Antibody Substitutions on the Surface of a DUF2867 Domain Protein

The target is a DUF2867 domain-containing protein from Alphaproteobacteria, and the binder is an antibody Fv, a heavy and a light variable domain.

Target sequence: MSKVQVLQRPPRKAQILGPVETLSYFDVRALPISRDLTAMQAWNIVMSRPLPGLALAFKIRDAVSSLFGVKKIGGFARSSGKEPVVGEKLDFFLIEGVSQDALILTERDRHLDVMTSITTTDGFLAITSSVVTHNLFGKLYMIPVGIAHKVIVTLMLARVSIALNTPSETLPSR

Starting design, heavy then light: VH: EVQLQQSGPELVKPGASVKISCKASGYTSTRSYMNWMKQSPEKSLEWIGEIYPSDGEITDNQKFKAKATLTVDKSSSTAYMQLKSLTSEDSAVYYCARNQMRYWGQGTSVTVSS VL: DIVLTQSPASLAVSLGQRATISCRASESLTGSQPKSLQWYQQKPGQPPKVLIYAATELESGVPARFSGSGSGTDFSLNIHPVEEDDIAMYFCQQLDNLPFTFGGGTKLEIK

Modelled complex:
């Protein structure tokens, strides 16, 4: 039985926005995996099983953001067959790095910078998240968002564990 | 199931070099580190270092940096460790291991005799 | 380097009884979640075999009579009930900080 684990350090191959002590938010959650997955394959599995209420969470986030002039996210588009290229967008994220074992995604605005690293090294799928805030609004914004983020990532990884244990599903080839 | 097959025992003279191989079979993945360990005759275990097969990135235990050289041949799923300038203190069993040391090779005995 | 101190160095236990092996780290292994400590069994002429990963998680195929506990600097491996097949060397290893390090080992014998 696979359990989501909380780690204290980024996995080797993950990137973060700076030294941990300088971050406004830092979180690493990992899931043991029995199959050999690329980082992009892992991302596609995570995104192919949307969480209940995720659409509502984006609607709430977008509504709050429009009150403060922040970019809307909208939602996630399903990706298939397209090879990731550094400098292009994956949904609302900018791809800053891609390899077979790491996918580095960012979103930056005037309130905060976000970096998400998806890694599949050493038999673990890990999601490493770091945030640097630029102003008081960013700092206050991250208080509830940080709590929600931990819950969302844990649930997303738990659903990946279920998907990997469902023998009728084919994993994406990449 | 990953299976790691190491090369056979080595009996060598002081000052020589030896190259130990570790071939992964069954489930082969370039997304885990290959680790190397030394076990002395008194049973103490020491981590020598690791190499990442897909990009060749190496992290060494500083104690072994001058002694051991790690390489990998991705096409054959085989990792190598070369030990140089051998002395009697290098007589040990050497292991490769993957997936945070959850899968181990059978070990390679190296005996350095004068 | 993090030094792991195992105790005792040698342990003789009667069949069916409990064996407890201690591993103490010179520095706290990171986090309140002890993910970075592993326990191994090694029989003569064989490589080490992982028993416990993440300090407390039983490796697949390992009998439930093995269990791990602890966090921070103090960790334990428990074997209950001890069986004849458990005669071996036991090692702890930390994967928390480079270089990765091992305990000195504990020899388990049956009285």
């Amino acid at each position: 039985m696979s359990k989501v684990q909380v780690l204290q350090r980024p996995p080797r191959k993950a990137q973060i926005l700076g030294p941990v002590e300088t971050l406004s938010y830092f979180d690493v959650r990992a899931l043991p995996i029995s199959r050999d997955l690329t980082a992009m394959q892992a991302w596609n599995i995570v995104m192919s099983r949307p969480l209940p209420g995720l659409a509502l969470a984006f609607k709430i986030r977008d509504a709050v953001s429009s009150l403060f002039g922040v970019k809307k996210i909208g939602g996630f588009a399903r990706s298939s067959g397209k090879e990731p290229v550094v400098g292009e967008k994956l949904d609302f994220f900018l791809i800053e790095g891609v390899s077979q074992d790491a996918l580095i995604l960012t979103e930056r605005d005037r309130h905060l910078d976000v970096m998400t690293s998806i890694t599949t090294t050493d038999g673990f799928l890990a999601i490493t998240s770091s945030v640097v805030t630029h102003n008081l609004f960013g700092k206050l914004y991250m208080i509830p968002v940080g709590i929600a983020h931990k819950v969302i990532v844990t649930l997303m990884l738990a659903r990946v564990s279920i998907a990997l244990n469902t023998p009728s599903e084919t994993l994406p080839s990449r | 199931e990953v299976q790691l097959q190491q090369s056979g025992p080595e009996l060598v003279k002081p000052g020589a070099s030896v190259k130990i191989s570790c071939k992964a079979s069954g489930y082969t993945s370039t997304r885990s580190y290959m680790n190397w360990m030394k076990q002395s005759p008194e049973k103490s275990l020491e981590w020598i270092g690791e190499i990442y097969p897909s990009d060749g990135e190496i992290t060494d235990n500083q104690k072994f940096k001058a002694k051991a050289t790690l390489t990998v041949d991705k096409s054959s799923s085989t990792a190598y460790m070369q030990l140089k300038s051998l002395t009697s203190e290098d007589s040990a069993v050497y292991y490769c291991a993957r997936n945070q040391m959850r899968y181990w090779g059978q070990g390679t005995s190296v005996t350095v005799s004068s | 380097d993090i030094v792991l101190t195992q105790s005792p160095a040698s342990l003789a236990v009667s069949l069916g009884q409990r064996a407890t092996i201690s591993c103490r780290a010179s520095e706290s292994l990171t986090g309140s979640q002890p993910k970075s400590l592993q326990w191994y069994q090694q029989k003569p002429g064989q490589p080490p075999k992982v028993l416990i990963y993440a300090a407390t998680e039983l490796e697949s195929g390992v009998p439930a009579r093995f269990s791990g506990s602890g966090s921070g600097t103090d960790f334990s491996l428990n074997i209950h009930p001890v069986e004849e097949d458990d005669i071996a060397m036991y090692f702890c290893q930390q994967l928390d900080n480079l270089p990765f390090t091992f305990g000195g080992g504990t020899k388990l014998e049956i009285k």

No laboratory measurements were used: the structures and the effects on binding are all computational predictions. Residues are numbered sequentially along each chain shown, not by an antibody scheme.

The site on the target combines strand residues (Q5, V6, L7, P32, F124) with loops rich in charge: K3, R9, R12 and K13 are positive, while D36, D101 and D122 are negative. In the starting model, heavy R31 formed a salt bridge with target D36. Heavy E50 paired with R12, heavy D55 and E57 both paired with K13, and heavy Y52 hydrogen-bonded to D101. Each design below was compared with the best design so far.

1. The first design looked at heavy E57D, heavy N99Q and light D96Y. The predicted call was a large reduction in binding, so the starting design was kept. Heavy E57, in CDR-H2, had held a salt bridge with target K13, while heavy N99 and light D96 only grazed D122 and R9. None of the three new side chains could be placed reliably. D57 kept the negative charge on a shorter side chain, which may have reached K13 less well.

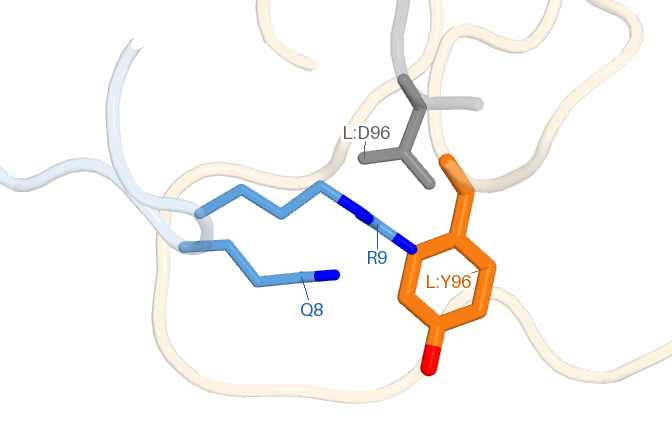
Light D96Y beside target Q8 and R9, with the old side chain gray, the new one orange and the target blue. These views use one predicted model apiece and draw its polar contacts as dashes; the text goes by what most predictions agree on, which may be fewer bonds.

2. The next design carried heavy T28S and heavy Q100G, and was expected to strengthen the complex with the target. It became the best design so far. T28, in CDR-H1, had brushed D36, and S28 made no steady contact. Q100, in CDR-H3, had packed against D122, whereas G100, lacking a side chain, touched it only lightly. Heavy S29 also lost its hydrogen bond to D36. These contacts do not explain the predicted gain.

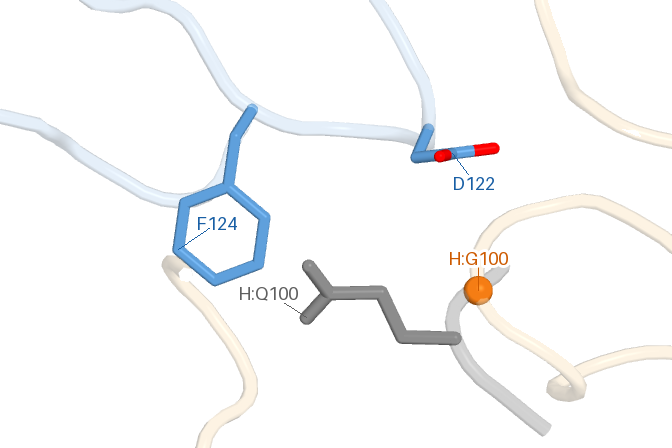
Heavy Q100G beside target D122 and F124.

3. Binding was assessed for the design with heavy D55W, light S32Q and light K35Y, and it was predicted to bind far less strongly than the best design so far, which stayed in place. Heavy D55 had paired with target K13, light S32 had packed on R9, and light K35 had lain against F124. No replacement settled into a trustworthy position. Tryptophan has no charge to offer K13, which may be part of the reason.

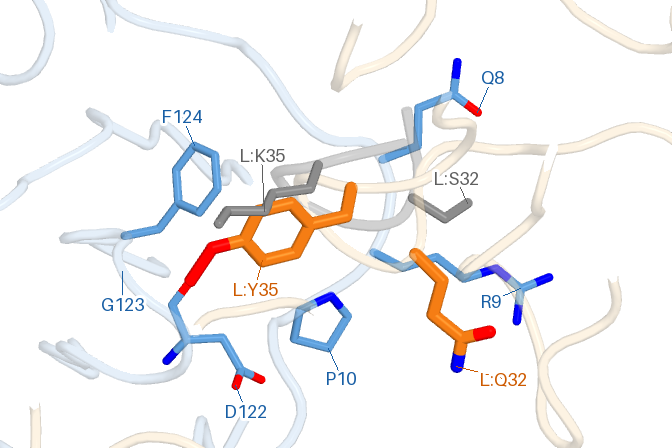
Light S32Q and light K35Y beside target Q8, R9, P10, D122, G123 and F124.

4. Following heavy Y52M, light Y53R and light A54D, the target was expected to be bound far worse than by the best design so far, and the substitutions were dropped. Heavy Y52, in CDR-H2, had packed on K13, D101 and T121 and hydrogen-bonded to D101. Light Y53 had rested on P32 and F124, and light A54 had skimmed Q5. The new side chains had no dependable placement. Methionine cannot replace tyrosine's hydrogen bond to D101, a plausible contributor.

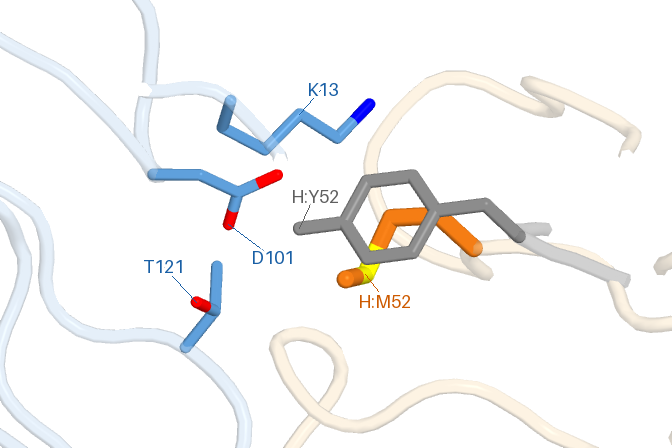
Heavy Y52M beside target K13, D101 and T121.

5. Another design looked at heavy T30N, heavy R102A and light Q33Y. The predicted call was essentially no change in binding, and the best design so far was retained. Heavy positions 30 and 102 made no steady contact with the target before or after. Light Q33, in CDR-L1, had lightly touched L7, P10 and R12, while Y33 packed on R12 and hydrogen-bonded to it. Heavy S29 also regained its hydrogen bond to D36. Why these added contacts brought no predicted benefit is unclear.

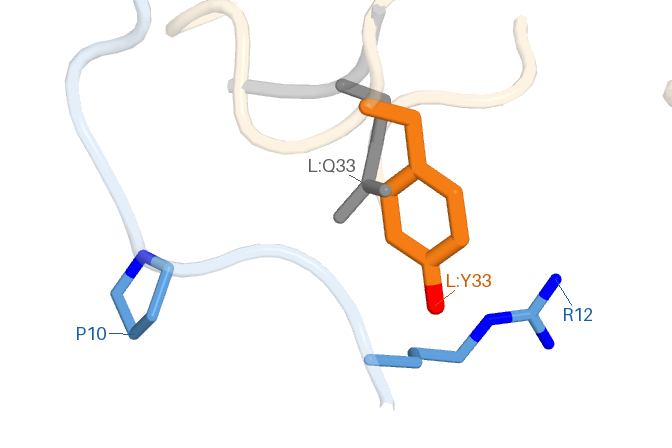
Light Q33Y beside target P10 and R12.

6. The design with heavy S29R, heavy Y52W and heavy S54K was expected to weaken the complex, and it was not carried forward. R29 packed on target D36 and K54 formed a salt bridge with D101, where S29 and S54 had made no steady contact. W52 kept the packing on K13, D101 and T121 but lost the hydrogen bond to D101. Light T30 also came away from Q8. The new charged contacts evidently did not compensate in the prediction, and the lost hydrogen bond may have mattered.

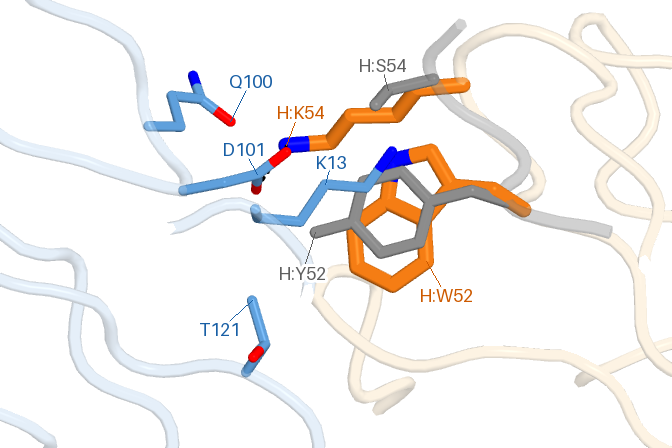
Heavy Y52W and heavy S54K beside target K13, Q100, D101 and T121.

7. Binding was assessed for the design with heavy Y33Q and heavy E50G, and it was predicted to bind far less strongly than the best design so far, which remained. Y33 had packed on target R12 while its backbone hydrogen-bonded to D122, and E50 had held a salt bridge with R12. Neither replacement could be positioned with confidence. Glycine has no charge to pair with R12, a likely part of the loss.

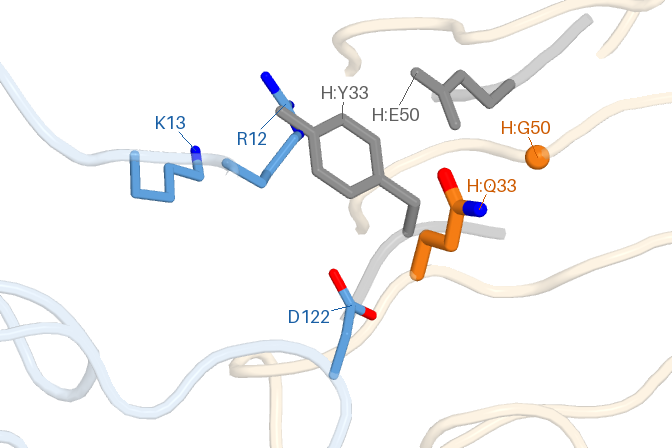
Heavy Y33Q and heavy E50G beside target R12, K13 and D122.

8. Following heavy R102F and light T30L, the target was expected to be bound far worse than by the best design so far, so neither substitution was kept. Heavy R102 had made no steady contact with the target. Light T30 had packed on Q8 and hydrogen-bonded to it. Both new side chains were poorly defined in the model. Leucine's nonpolar side chain cannot make that hydrogen bond, but the contacts do not show which substitution did the harm.

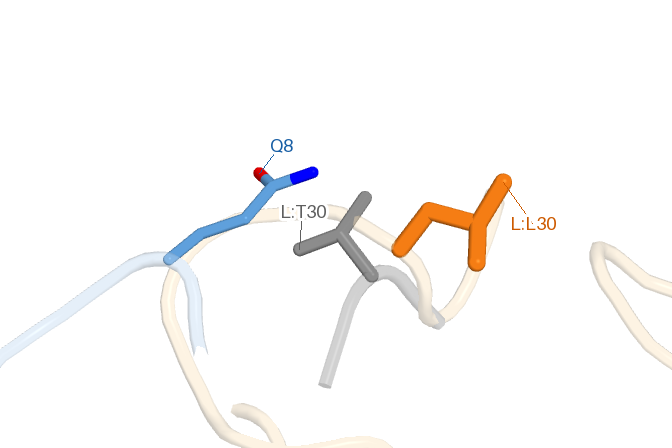
Light T30L laid onto the earlier design's pose, beside target Q8.

9. The following design looked at heavy Y27F, heavy R31I and light K35V. The predicted call was reduced binding, and the best design so far was unchanged. R31 had paired with target D36 and hydrogen-bonded to Q100 and to the backbone of L37. I31 kept only packing, on D36, L37, T38 and Q100. F27 lost Y27's packing on D36, and V35 barely reached F124. Heavy R98 gained a salt bridge with D36, yet the prediction still fell, perhaps because isoleucine has neither charge nor hydrogen-bonding groups in its side chain.

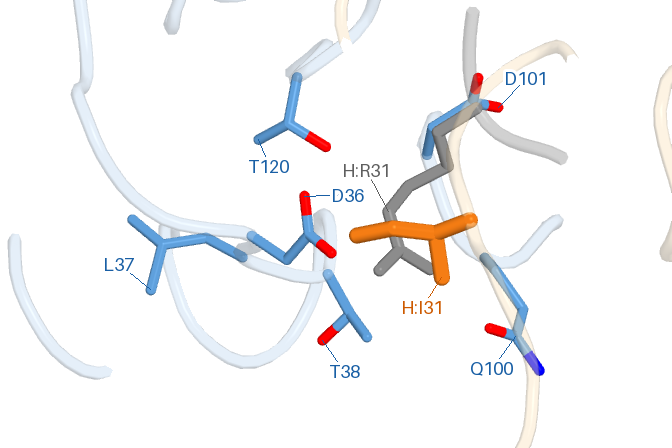
Heavy R31I beside target D36, L37, T38, Q100, D101 and T120.

10. The design with heavy G100L, light Q33E and light K35R was expected to strengthen the complex, and it became the best design so far. L100 packed on target D122, which G100 had only grazed. E33 formed a salt bridge with R12, and R35 kept the packing on F124. Some contacts disappeared, including the heavy N99 hydrogen bond to the backbone of G123. The opposite charges of E33 and R12 offer one plausible reason for the gain, though the three substitutions were not separated.

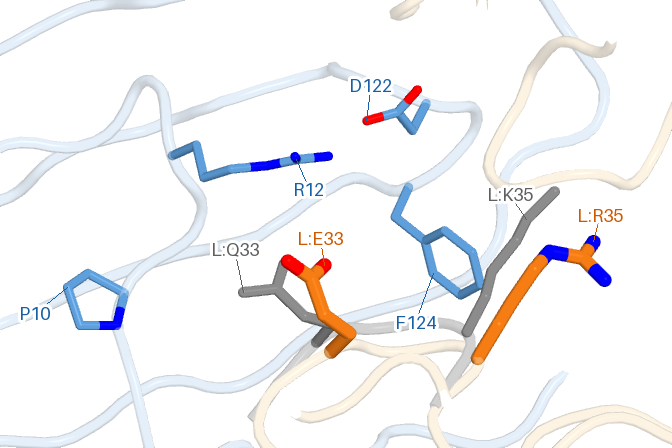
Light Q33E and light K35R beside target P10, R12, D122 and F124.

11. Binding was assessed for the design with heavy R102A and light D96E, and it was predicted to bind about as strongly as the best design so far, which was retained. Position 102 again made no steady contact with either residue. At light position 96, in CDR-L3, the backbone hydrogen bond to target R9 survived the substitution. Heavy S32 exchanged packing on D122 for a hydrogen bond to it. Glutamate preserves aspartate's negative charge, consistent with so little change.

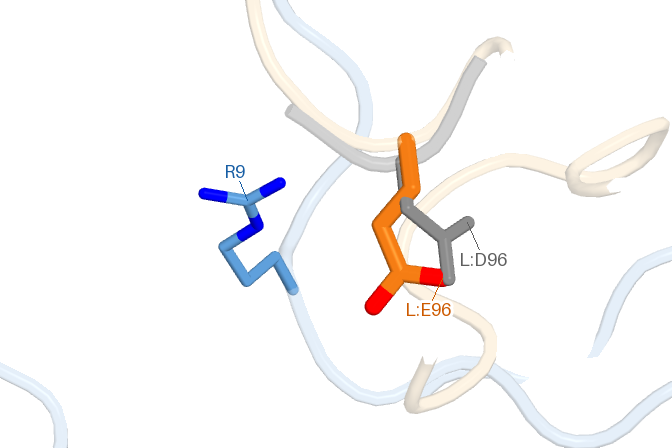
Light D96E beside target R9.

12. Following heavy L100P and light Y53P, the target was expected to be bound worse than by the best design so far, and both substitutions were left behind. Heavy position 100 packed on target D122 with either residue. Light Y53 had lightly touched Q5, P32 and F124, and P53 had no steady contact. The light P34 backbone also lost its hydrogen bond to Q5. The weakened light-chain contacts may account for the decline.

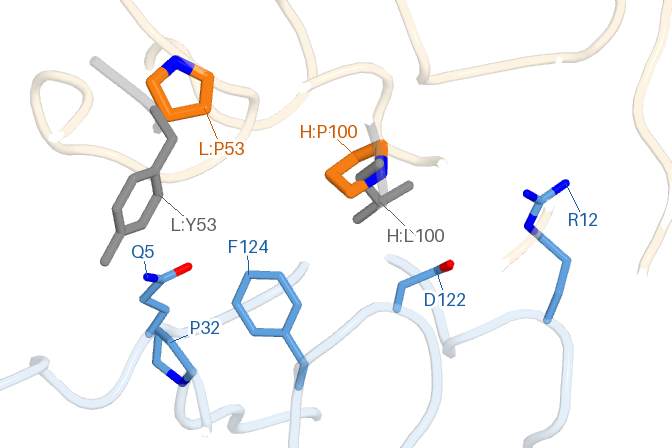
Heavy L100P and light Y53P beside target Q5, R12, P32, D122 and F124.

13. A further design looked at heavy Y27W, light S32D and light Y53K. The predicted call was a large reduction in binding, and the best design so far stood. Heavy position 27 made no steady contact either way. D32 packed on target L7 and Q8 and hydrogen-bonded to the backbones of Q8 and R9, while K53 lost Y53's light contacts. Backbone hydrogen bonds from heavy Y33 to D122 and from light P34 to Q5 also vanished. Those losses may have outweighed the new contacts.

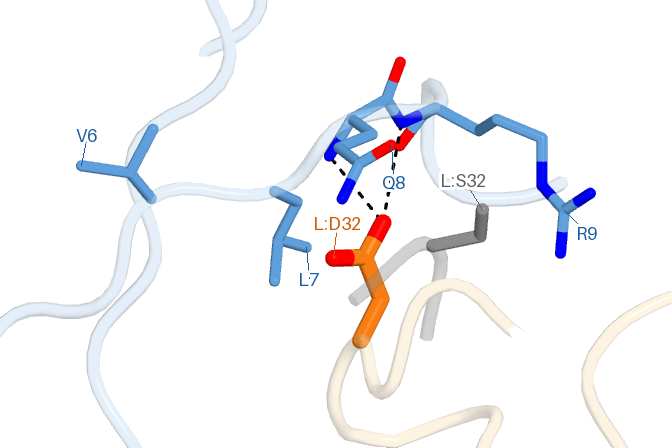
Light S32D beside target V6, L7, Q8 and R9.

14. The design with heavy S32E, heavy D55F and light N97W was expected to weaken the complex greatly, and it was set aside. Heavy S32 had packed on target D122, heavy D55 had paired with K13, and light N97 had brushed R9. The model gave no reliable position for any replacement. Glutamate would bring a second negative charge near D122, a plausible source of repulsion.

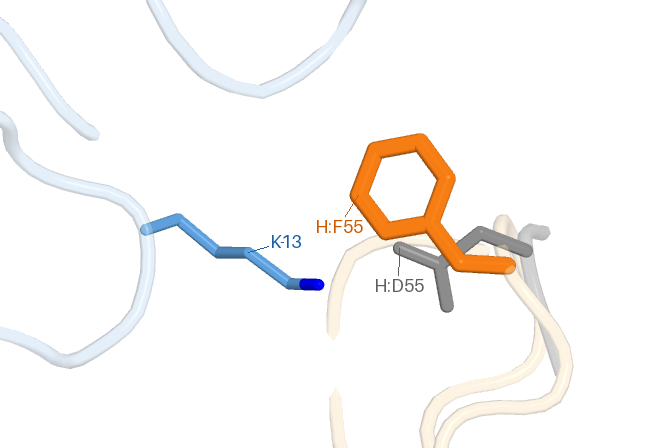
Heavy D55F laid onto the earlier design's pose, beside target K13.

15. Binding was assessed for the design with heavy Y52F, light Y53M and light D96A, and it was predicted to bind far less strongly than the best design so far, which was kept. F52 still packed on target K13 and D101 but lost the hydrogen bond to D101. M53 made no steady contact, and A96 lost the backbone hydrogen bond to R9. Heavy R31 gained a salt bridge with D101 but gave up packing on L37 and T38. Phenylalanine lacks tyrosine's hydroxyl, which probably explains the lost bond to D101, if not the whole decline.

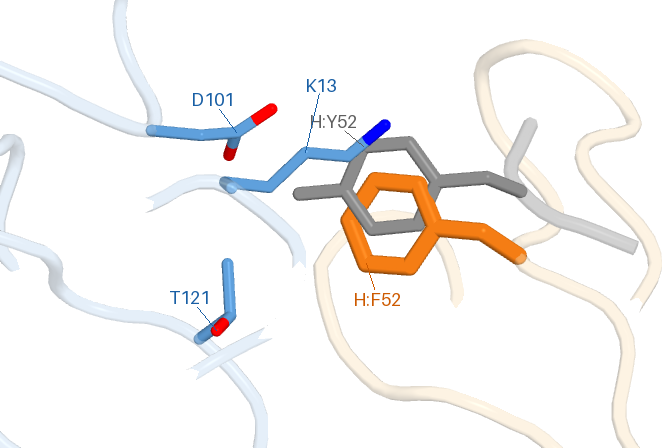
Heavy Y52F beside target K13, D101 and T121.

16. Following heavy T30N, heavy R102A and light L98F, the target was expected to be bound better than by the best design so far, and all three substitutions were carried forward. Heavy positions 30 and 102 still made no steady contact. Light L98, in CDR-L3, had made none either, but F98 packed on target R12. An aromatic ring can pack well against arginine, so F98 is the likeliest contributor, though it was not tested alone.

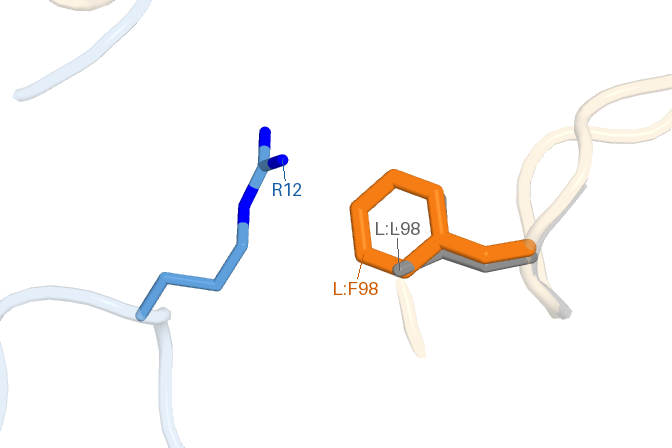
Light L98F beside target R12.

That last design was the overall best, predicted to bind far better than the starting design.

Final design, heavy then light: VH: EVQLQQSGPELVKPGASVKISCKASGYSSNRSYMNWMKQSPEKSLEWIGEIYPSDGEITDNQKFKAKATLTVDKSSSTAYMQLKSLTSEDSAVYYCARNLMAYWGQGTSVTVSS VL: DIVLTQSPASLAVSLGQRATISCRASESLTGSEPRSLQWYQQKPGQPPKVLIYAATELESGVPARFSGSGSGTDFSLNIHPVEEDDIAMYFCQQLDNFPFTFGGGTKLEIK

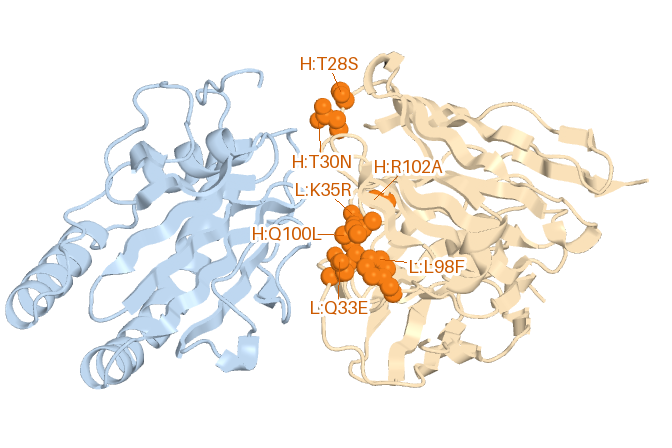
The whole final complex, with the target pale blue, the binder pale orange and the side chains that differ from the start shown as orange spheres.

What this target wants from a binder, as far as the predictions show, is charge matched to charge. They favor negative side chains facing the positive patch: heavy E50 and light E33 toward R12, and heavy D55 and E57 toward K13. Designs that replaced D55 with an aromatic, removed E50 or shortened E57 all fell sharply, though always alongside other substitutions. On the opposite side, the predictions favor a long, positive arginine at heavy 31, facing D36.

Heavy 52 favors tyrosine, which both packs and hydrogen-bonds to D101. Methionine, tryptophan and phenylalanine all appeared in weaker designs. Light 35 favors a long, positive side chain lying on F124: arginine was in an improved design, whereas tyrosine and valine were in weaker ones. Light 53 is best left as tyrosine, since arginine, proline, lysine and methionine all came with losses. Light 96 tolerated glutamate, but not clearly tyrosine or alanine. Light 98 appears to favor phenylalanine, against R12.

Heavy 100 was more permissive, with both glycine and leucine in improved designs. Heavy 102 accepted alanine, but phenylalanine appeared in a much weaker design. The main things to avoid are losing charge opposite R12, K13 or D36, and placing negative charge beside D122. Extra contacts alone are no guarantee: several designs gained them and were still predicted to bind no better, or worse.